# Shaping a nanobody around a loop tryptophan

A tryptophan in a loop is the most distinctive residue of this site on a putative bacterial DNA-binding protein of the MmcQ/YjbR family. Every structure and outcome here reflects a computer model's view of the interface rather than a laboratory measurement.

The target sequence is: MSALDTLLAHALTYPEAWEDHPWGETVVKVRQKIFVFLGREAGEGCHVTVKLPRSGPFALDMPNVAATGYGLGRAGWVTAKFAAGEDVPLDLLRGWVKESYQAVAPKKLATLLGA

The starting nanobody is: QVQLVESGGGLVQAGGSLRLSCAASGRTSSIYVVGWFRQAPGKEREIVGAIRWRDGSTYYADSVRGRVTISRDYAQNTVYLQMNSLKPEDTAVYYCAANTWSSSSPARMLLGFDYWGQGTQVTVSS

Structure prediction before any mutation:
């Protein structure tokens, strides 16, 4: 199971999460809001885009992580890129998907996950 | 720098059709995506769909897929939302919005729209 497949499966476990493909890209939404973008890079590489209001400063210190461009970084969005064959830190990324869901989802749904 | 004006709203019976227009003016060469949104009283604003300005490719929200079509008239800087088989739950204020930045990952452009129109009311009676 690829890292992208693992993160997609994880993202789909959140309340009312569902998969969509705007212009062929894989995203997971809660209601009508996207909380994770999952994409392929050249070869078997991948990228993950999430909203990190709390972990963002830490994430941005990592060399493969950048603020998502064009003003989205000011809203807390970051993009992590992983080359083909690179180890993907799935435990870390699952935590980031959770933080992103909590930041994006309606409060009622986010409280189902706890603090 | 970009102004958007919606028109074409009104009262329509359930099962009917309506075409909304979004006229863009100002620095329209900077537009990359135009989206249509709607907001019913007491509800969150939600996307209806979007069109990439330069190639005309479209995206439709699941709730309206199959019932709406977004098209553009590039020469007139106008985007249309054709709505068919209207239901009372489609009653809302409809907004067009534009973003003026691009991404190699086009879905990200759905996260932020820079410019918004004032909205046009659509009311669907049963």
């Amino acid at each position: 199971m690829s890292a992208l497949d693992t993160l997609l499966a994880h993202a789909l476990t959140y309340p009312e999460a569902w998969e969509d493909h705007p212009w062929g890209e894989t995203v997971v939404k809660v209601r009508q809001k996207i909380f994770v973008f999952l994409g392929r890079e050249a070869g078997e590489g991948c990228h993950v885009t999430v909203k990190l209001p709390r972990s963002g400063p830490f994430a941005l210190d990592m060399p493969n992580v950048a603020a998502t461009g064009y003003g989205l970084g000011r809203a807390g969005w970051v993009t992590a890129k992983f080359a083909a064959g690179e180890d993907v830190p799935l435990d870390l990324l699952r935590g980031w998907v959770k933080e992103s869901y909590q930041a994006v989802a309606p409060k009622k749904l986010a409280t189902l996950l706890g603090a | 720098q970009v102004q958007l004006v919606e028109s074409g709203g009104g009262l329509v019976q359930a099962g009917g059709s309506l075409r909304l227009s979004c006229a863009a003016s100002g620095r329209t060469s900077s537009i990359y995506v135009v989206g249509w949104f709607r907001q019913a009283p007491g509800k969150e604003r939600e996307i209806v769909g979007a069109i990439r300005w330069r190639d005309g490719s479209t995206y439709y929200a699941d709730s309206v897929r199959g019932r709406v079509t977004i098209s553009r008239d590039y020469a007139q800087n106008t985007v249309y939302l054709q709505m068919n088989s209207l239901k009372p739950e489609d009653t809302a204020v409809y907004y067009c919005a534009a973003n003026t930045w691009s991404s190699s990952s086009p879905a990200r452009m759905l996260l932020g729209f820079d410019y918004w129109g004032q909205g046009t009311q659509v009311t669907v009676s049963s």

Numbering runs sequentially along each chain, without an antibody scheme. At the start, all three of the binder's variable loops (CDR1, CDR2 and CDR3) meet that tryptophan, target W23. CDR3 also reaches target E25, F37, Y70 and L72. Each trial edits the current lead, the best design so far, and is compared with it.

## Trial 1

What happens when the starting design takes V33L, T58E and G112R?

The modelled interface improves, and all three edits are carried forward. In CDR3, binder G112 only grazes target L72, whereas arginine is long enough to hydrogen bond to the backbone of target Y70. Binder S102 gains a backbone hydrogen bond with that tyrosine, while binder W101 stops packing against target L72.

In CDR1, L33 rests against target W23 as valine does. In CDR2, E58 loses threonine's backbone hydrogen bond to that tryptophan. The new bonds plausibly outweigh the losses, but no single edit can take the credit.

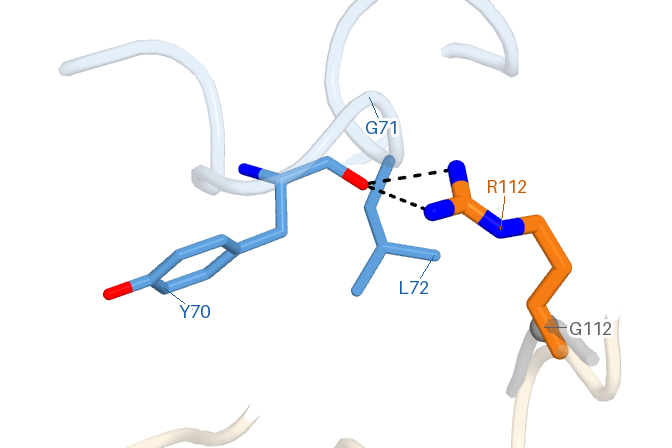
G112R is shown near target Y70, G71 and L72, with the old side chain gray, the new one orange and target residues blue. Each close-up shows one of several predicted models, with close polar atoms joined by dashes; only those that persist from model to model count as bonds in the text.

## Trial 2

How does the current lead fare with E58D and L110K?

It ranks far lower, and the model cannot place it reliably. Binder E58 has little contact to lose, but L110 in CDR3 nestles against target P22, W23 and I34. Burying lysine's charge among those nonpolar groups is the likelier problem.

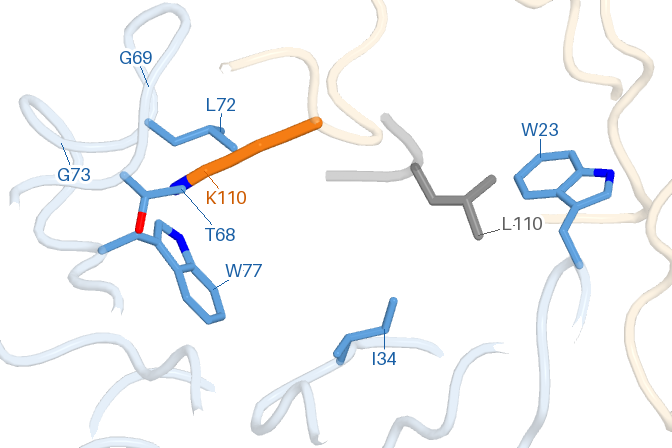
L110K is shown with target W23, I34, L72 and W77.

## Trial 3

What does L33N do on its own?

The modelled interaction gets weaker. Binder L33 packs against target W23, while the similarly sized but polar asparagine hardly meets it. Valine also makes this contact, suggesting that the ring prefers a nonpolar neighbour here.

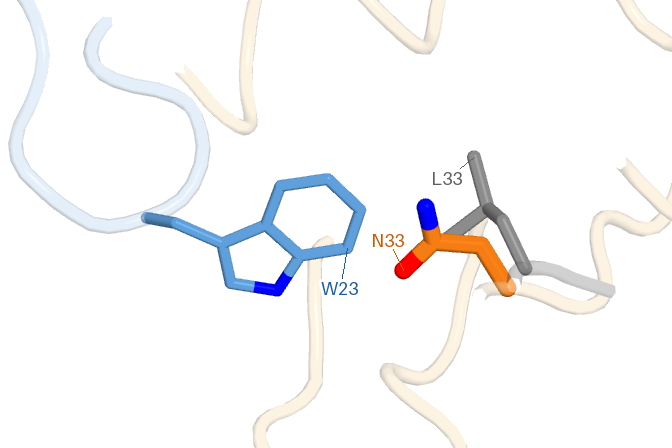
L33N appears beside target W23.

## Trial 4

Where does S105T, in CDR3, leave the design?

It ranks far lower, with no dependable binding pose. Binder S105 hydrogen bonds to target E25. Threonine keeps the hydroxyl and adds a methyl group, which may be awkward in the loop as it stands, though the contacts do not explain so large a drop.

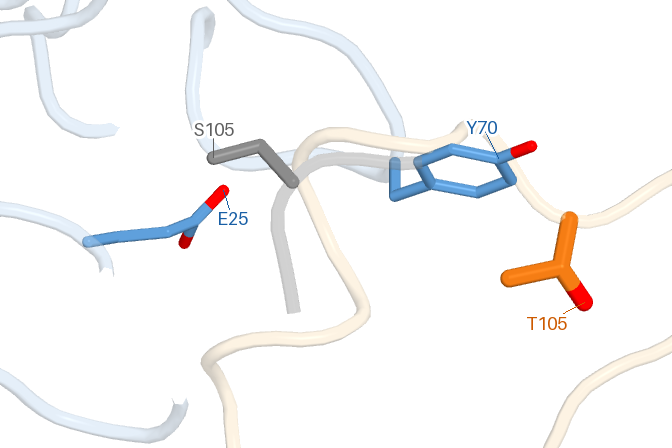
S105T is drawn with target E25 and Y70.

## Trial 5

What follows from pairing S105Q with A107G?

The modelled interface deteriorates sharply, and the binder's placement becomes uncertain. Glutamine may be too long to reproduce binder S105's bond to target E25. Binder A107 fits against target P22, E25 and F37, so glycine removes a packing methyl group and probably loosens CDR3. Either edit could be responsible.

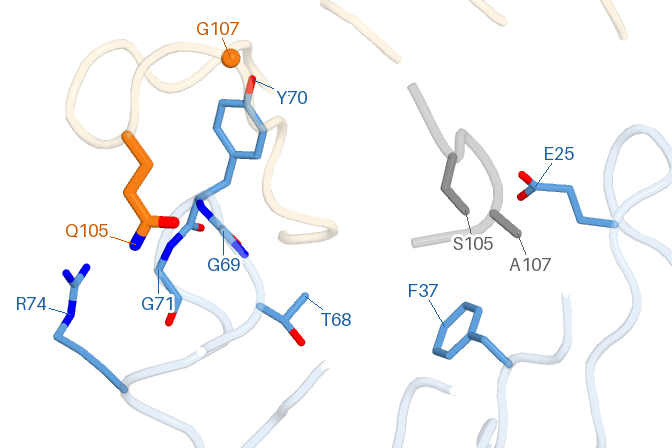
A107G and S105Q are shown with target E25, F37 and Y70.

## Trial 6

How do S57G, E58H and P106K perform together?

The variant ranks far lower and has no convincing pose. In the current lead, binder S57 makes a backbone hydrogen bond to target W23, binder E58 skims that residue, and binder P106 lies against target W23 and E25. Adding glycine and removing proline may make both loops too flexible around the tryptophan.

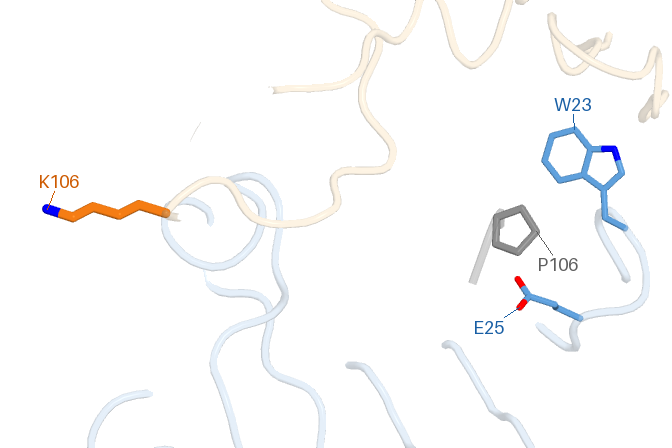
P106K appears with target W23 and E25.

## Trial 7

What is the effect of R52P, S103L and R108H?

The modelled interaction gets much weaker, leaving no trustworthy new contacts. Binder R52 lies against target W23, and proline could remove that packing and distort CDR2. Binder R108 meets target F37 and hydrogen bonds to target T49, while binder S103 only brushes target Y70. The edits' separate effects are unknown.

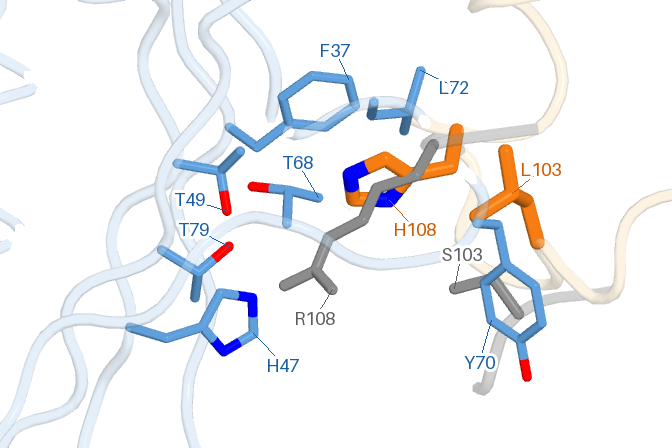
R108H and S103L are drawn with target F37, T49 and Y70.

## Trial 8

How does the design respond to S104L alone?

It ranks far lower, and the model settles on no clear pose. Binder S104, in CDR3, has only glancing contact with target E25, so the contacts do not explain why a larger, nonpolar side chain costs so much in this sequence.

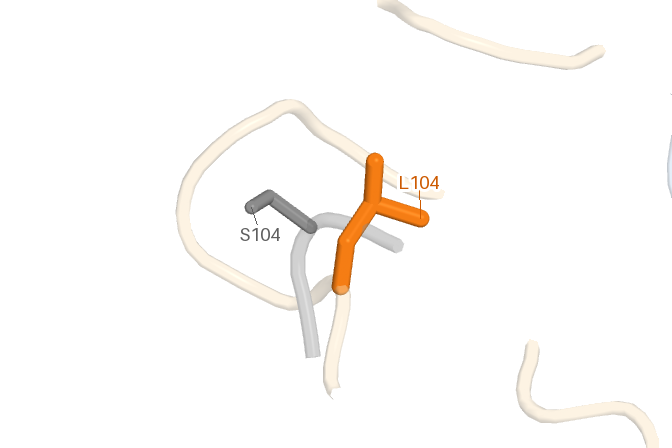
S104L is shown with no target residue close enough to draw.

## Trial 9

What comes of S57R, S102D and S105K?

The modelled interface deteriorates greatly, with no reliable placement. These binder serines hydrogen bond to target W23, Y70 and E25 respectively, the first two through backbone bonds. Lysine might seem a natural partner for glutamate, but larger, charged side chains may not fit where these serines sit.

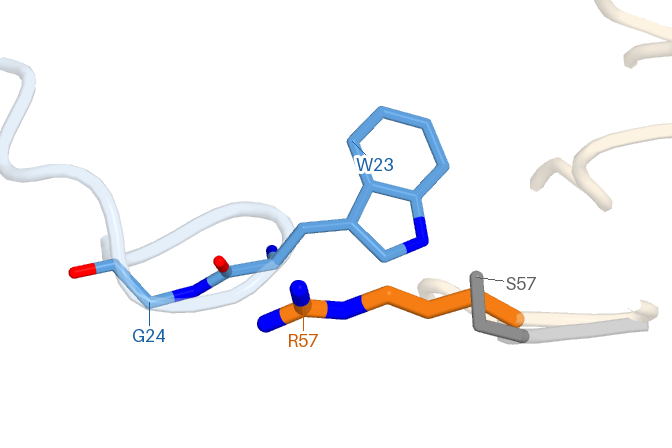
S57R appears beside target W23 and G24.

## Trial 10

Where does a variant with L33F and P106I rank?

It falls far below the current lead, and its pose is uncertain. Binder L33 and P106 both touch target W23, and the proline also meets target E25. Both replacements are nonpolar, but phenylalanine may crowd the tryptophan and isoleucine lacks proline's backbone restraint.

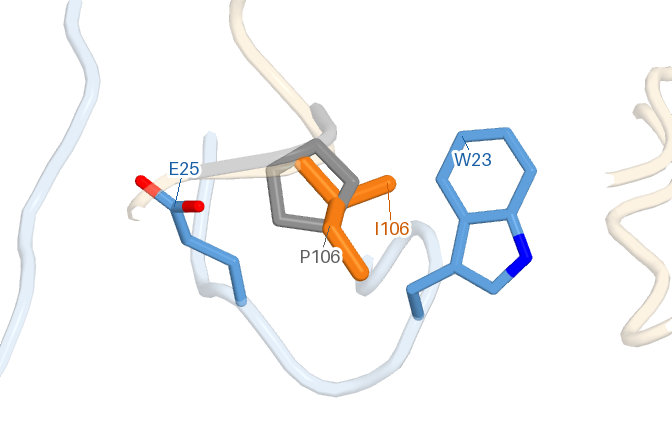
P106I is shown with target W23 and E25.

## Trial 11

What do E58D and Y59W do in CDR2?

The modelled interaction becomes much weaker, without a dependable pose. Binder Y59 hydrogen bonds to target D20 and K29 and packs against target D20, P22 and W23. Tryptophan is bulkier and lacks the hydroxyl, making it a likelier cause than shortening the binder's peripheral E58, although neither edit is tested alone.

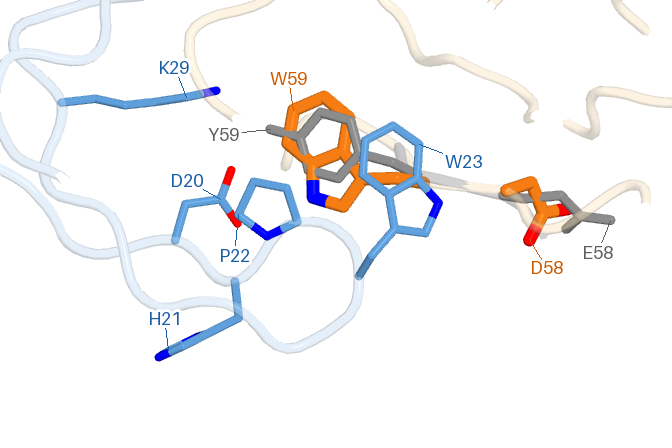
Y59W and E58D are drawn with target D20, P22, W23 and K29.

## Trial 12

How do M109P and R112G affect the design?

It ranks far lower and cannot be placed with confidence. Glycine removes the binder arginine that bonds to the backbone of target Y70. Binder M109 has no consistent target contact, but the starting design forms an interface with G112, so proline may add damage by bending CDR3.

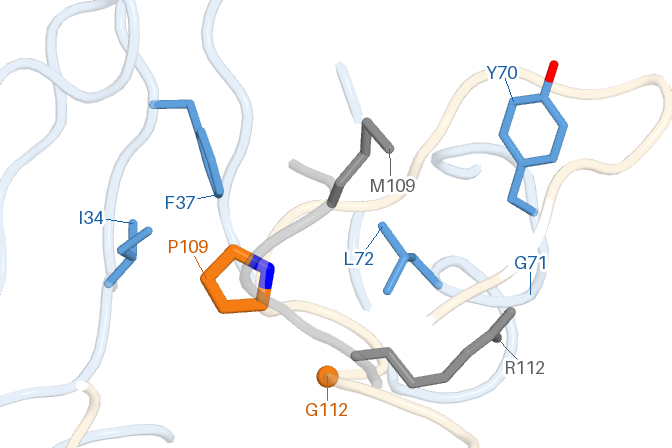
R112G and M109P appear with target F37, Y70 and L72.

## Trial 13

What happens with R108I alone?

The modelled interface improves, and the edit joins the current lead. Binder R108 packs against target F37 and hydrogen bonds to target T49, whereas isoleucine keeps only the packing. A compact nonpolar side chain probably suits this strand's aromatic surface better than a long, charged one, even at the cost of a hydrogen bond.

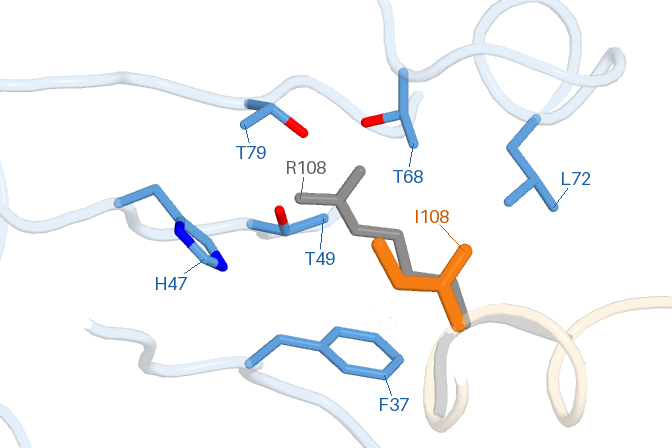
R108I is shown with target F37, T49 and L72.

## Trial 14

How does the current lead fare with P106R and I108F?

It ranks far lower. Binder F108 keeps the contact with target F37 and adds target T49, T68 and L72. Binder R106 makes a backbone hydrogen bond to target E25 but loses proline's packing against target W23 and E25. Losing the proline, or crowding by the new ring, may outweigh the extra contacts.

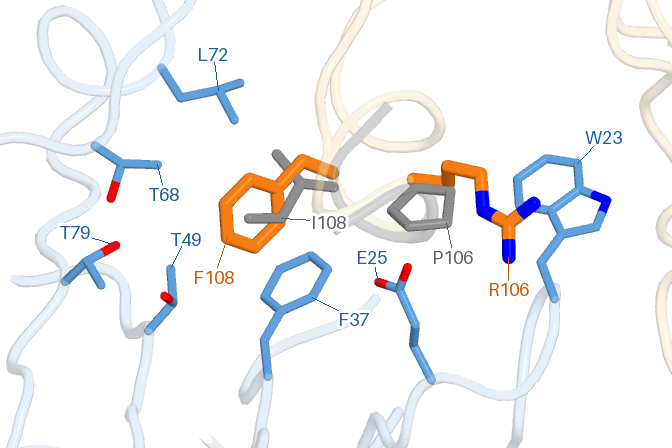
I108F and P106R are drawn with target W23, E25, F37 and T49.

## Trial 15

What results from P106G, A107G and L110I?

The modelled interface deteriorates severely, and no clear pose emerges. Together, the original binder residues cover target P22, W23, E25, I34 and F37. Adjacent glycines probably strip away packing and slacken CDR3, while isoleucine branches closer to the backbone than leucine and may fit differently.

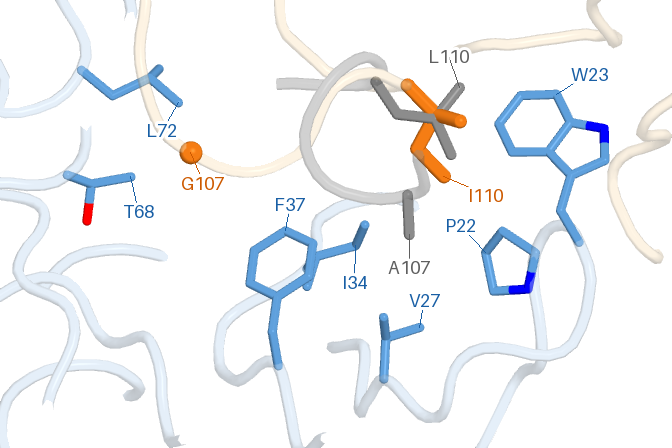
A107G and L110I appear with target P22, W23, I34 and F37.

## Trial 16

Where do A50W, R52Y and S105N take the design?

The modelled interaction gets much weaker, with the binder's position unresolved. Binder A50 and R52 already touch target W23, so large aromatic replacements may overfill the space around it. Binder S105 now only grazes target E25 and H47, leaving asparagine's part unclear.

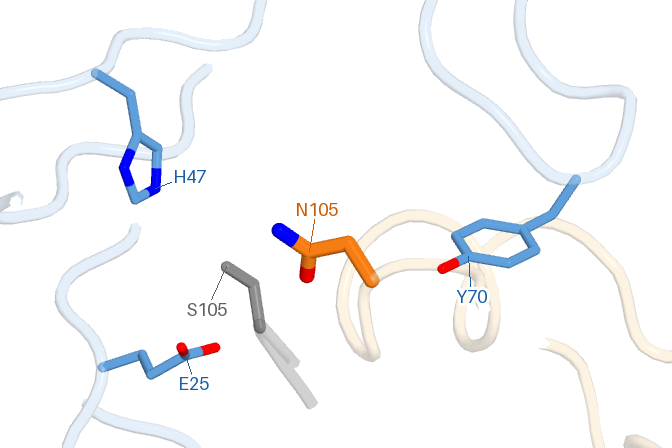
S105N is shown with target E25, H47 and Y70.

## Trial 17

What happens when S104L and S105T are made together?

The design ranks far higher and becomes the current lead. Both binder serines have only marginal contacts, whereas L104 packs against target T68 and G69, and T105 both hydrogen bonds to and rests against target E25.

Other contacts shift as well. At target Y70, packing by binder N99 and a backbone hydrogen bond from binder T100 replace those of binder W101 and S102. Binder S57 adds a hydrogen bond to target W23, and binder P106 stops packing against target E25.

Each edit alone ranks far lower in trials 4 and 8, where the binder still has R108. CDR3 seems to settle differently here, which could depend on the pairing, on binder I108, or on both.

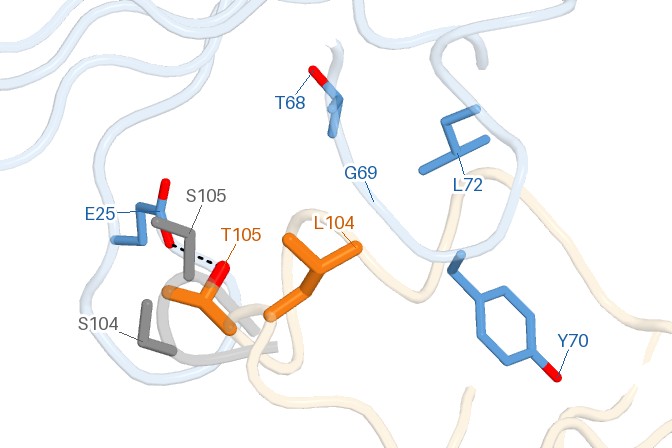
S104L and S105T are drawn with target E25, T68, G69 and Y70.

## Trial 18

How do S57V, A107I and I108V perform?

The modelled interface deteriorates steeply, leaving no reliable pose. Valine lacks the hydroxyl that binder S57 can offer target W23. Isoleucine may be too large for binder A107's niche between target P22, E25 and F37, and shortening binder I108 may loosen its contact with target F37. None of these edits is kept.

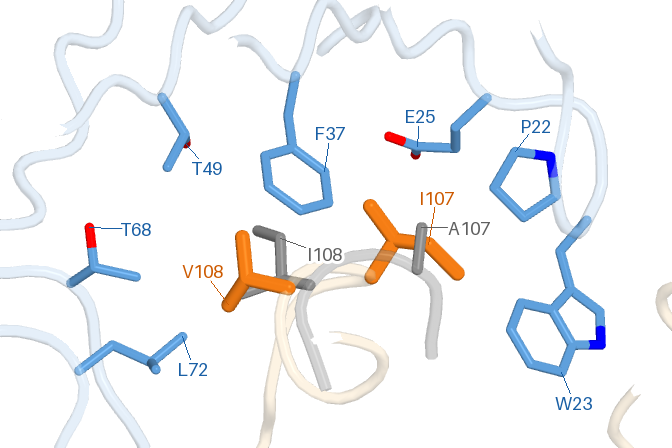
A107I and I108V appear with target P22, E25 and F37.

## The final design

The best design comes from trial 17. It carries V33L, T58E, S104L, S105T, R108I and G112R, ranks far higher than the start, and has a confidently predicted interface.

Its sequence is: QVQLVESGGGLVQAGGSLRLSCAASGRTSSIYLVGWFRQAPGKEREIVGAIRWRDGSEYYADSVRGRVTISRDYAQNTVYLQMNSLKPEDTAVYYCAANTWSSLTPAIMLLRFDYWGQGTQVTVSS

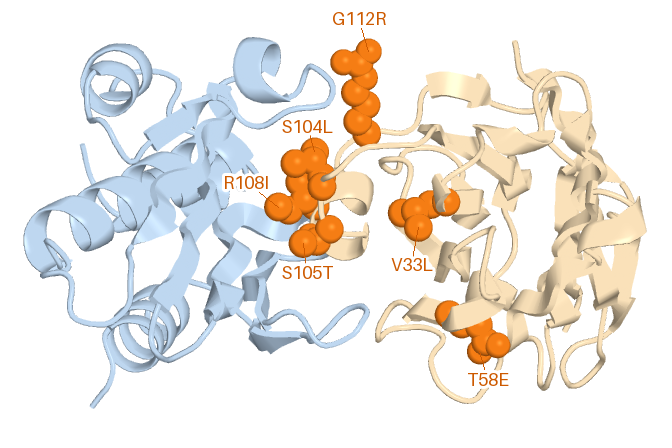
The whole final complex is shown with the target pale blue, the binder pale orange and side chains that differ from the start as orange spheres.

## What this target wants from a binder

The predictions favor a close fit around target W23, supplied by binder L33, A50, R52, Y59, P106 and L110, with hydrogen bonding from binder S57. A medium nonpolar side chain suits binder position 33. Tyrosine at 59 combines packing with hydrogen bonds to target D20 and K29. Binder framework residues E44 and R65, never edited, form salt bridges with target K33 and D20 respectively.

Around target F37, the favored binder residues are a small A107 and aliphatic I108 and L111. In that setting, binder L104 and T105 are favored as a pair, offering nonpolar packing to target T68 and G69 and a hydroxyl to target E25. Target Y70 takes hydrogen bonds from the binder's polar T100, R112 and D114.

The predictions disfavor asparagine at binder position 33 and combinations that put new charge or bulk beside target W23, introduce glycine or proline into the contact loops, or replace binder P106 or A107. Most of these warnings come from grouped edits, so they apply more firmly to the combinations than to any single residue.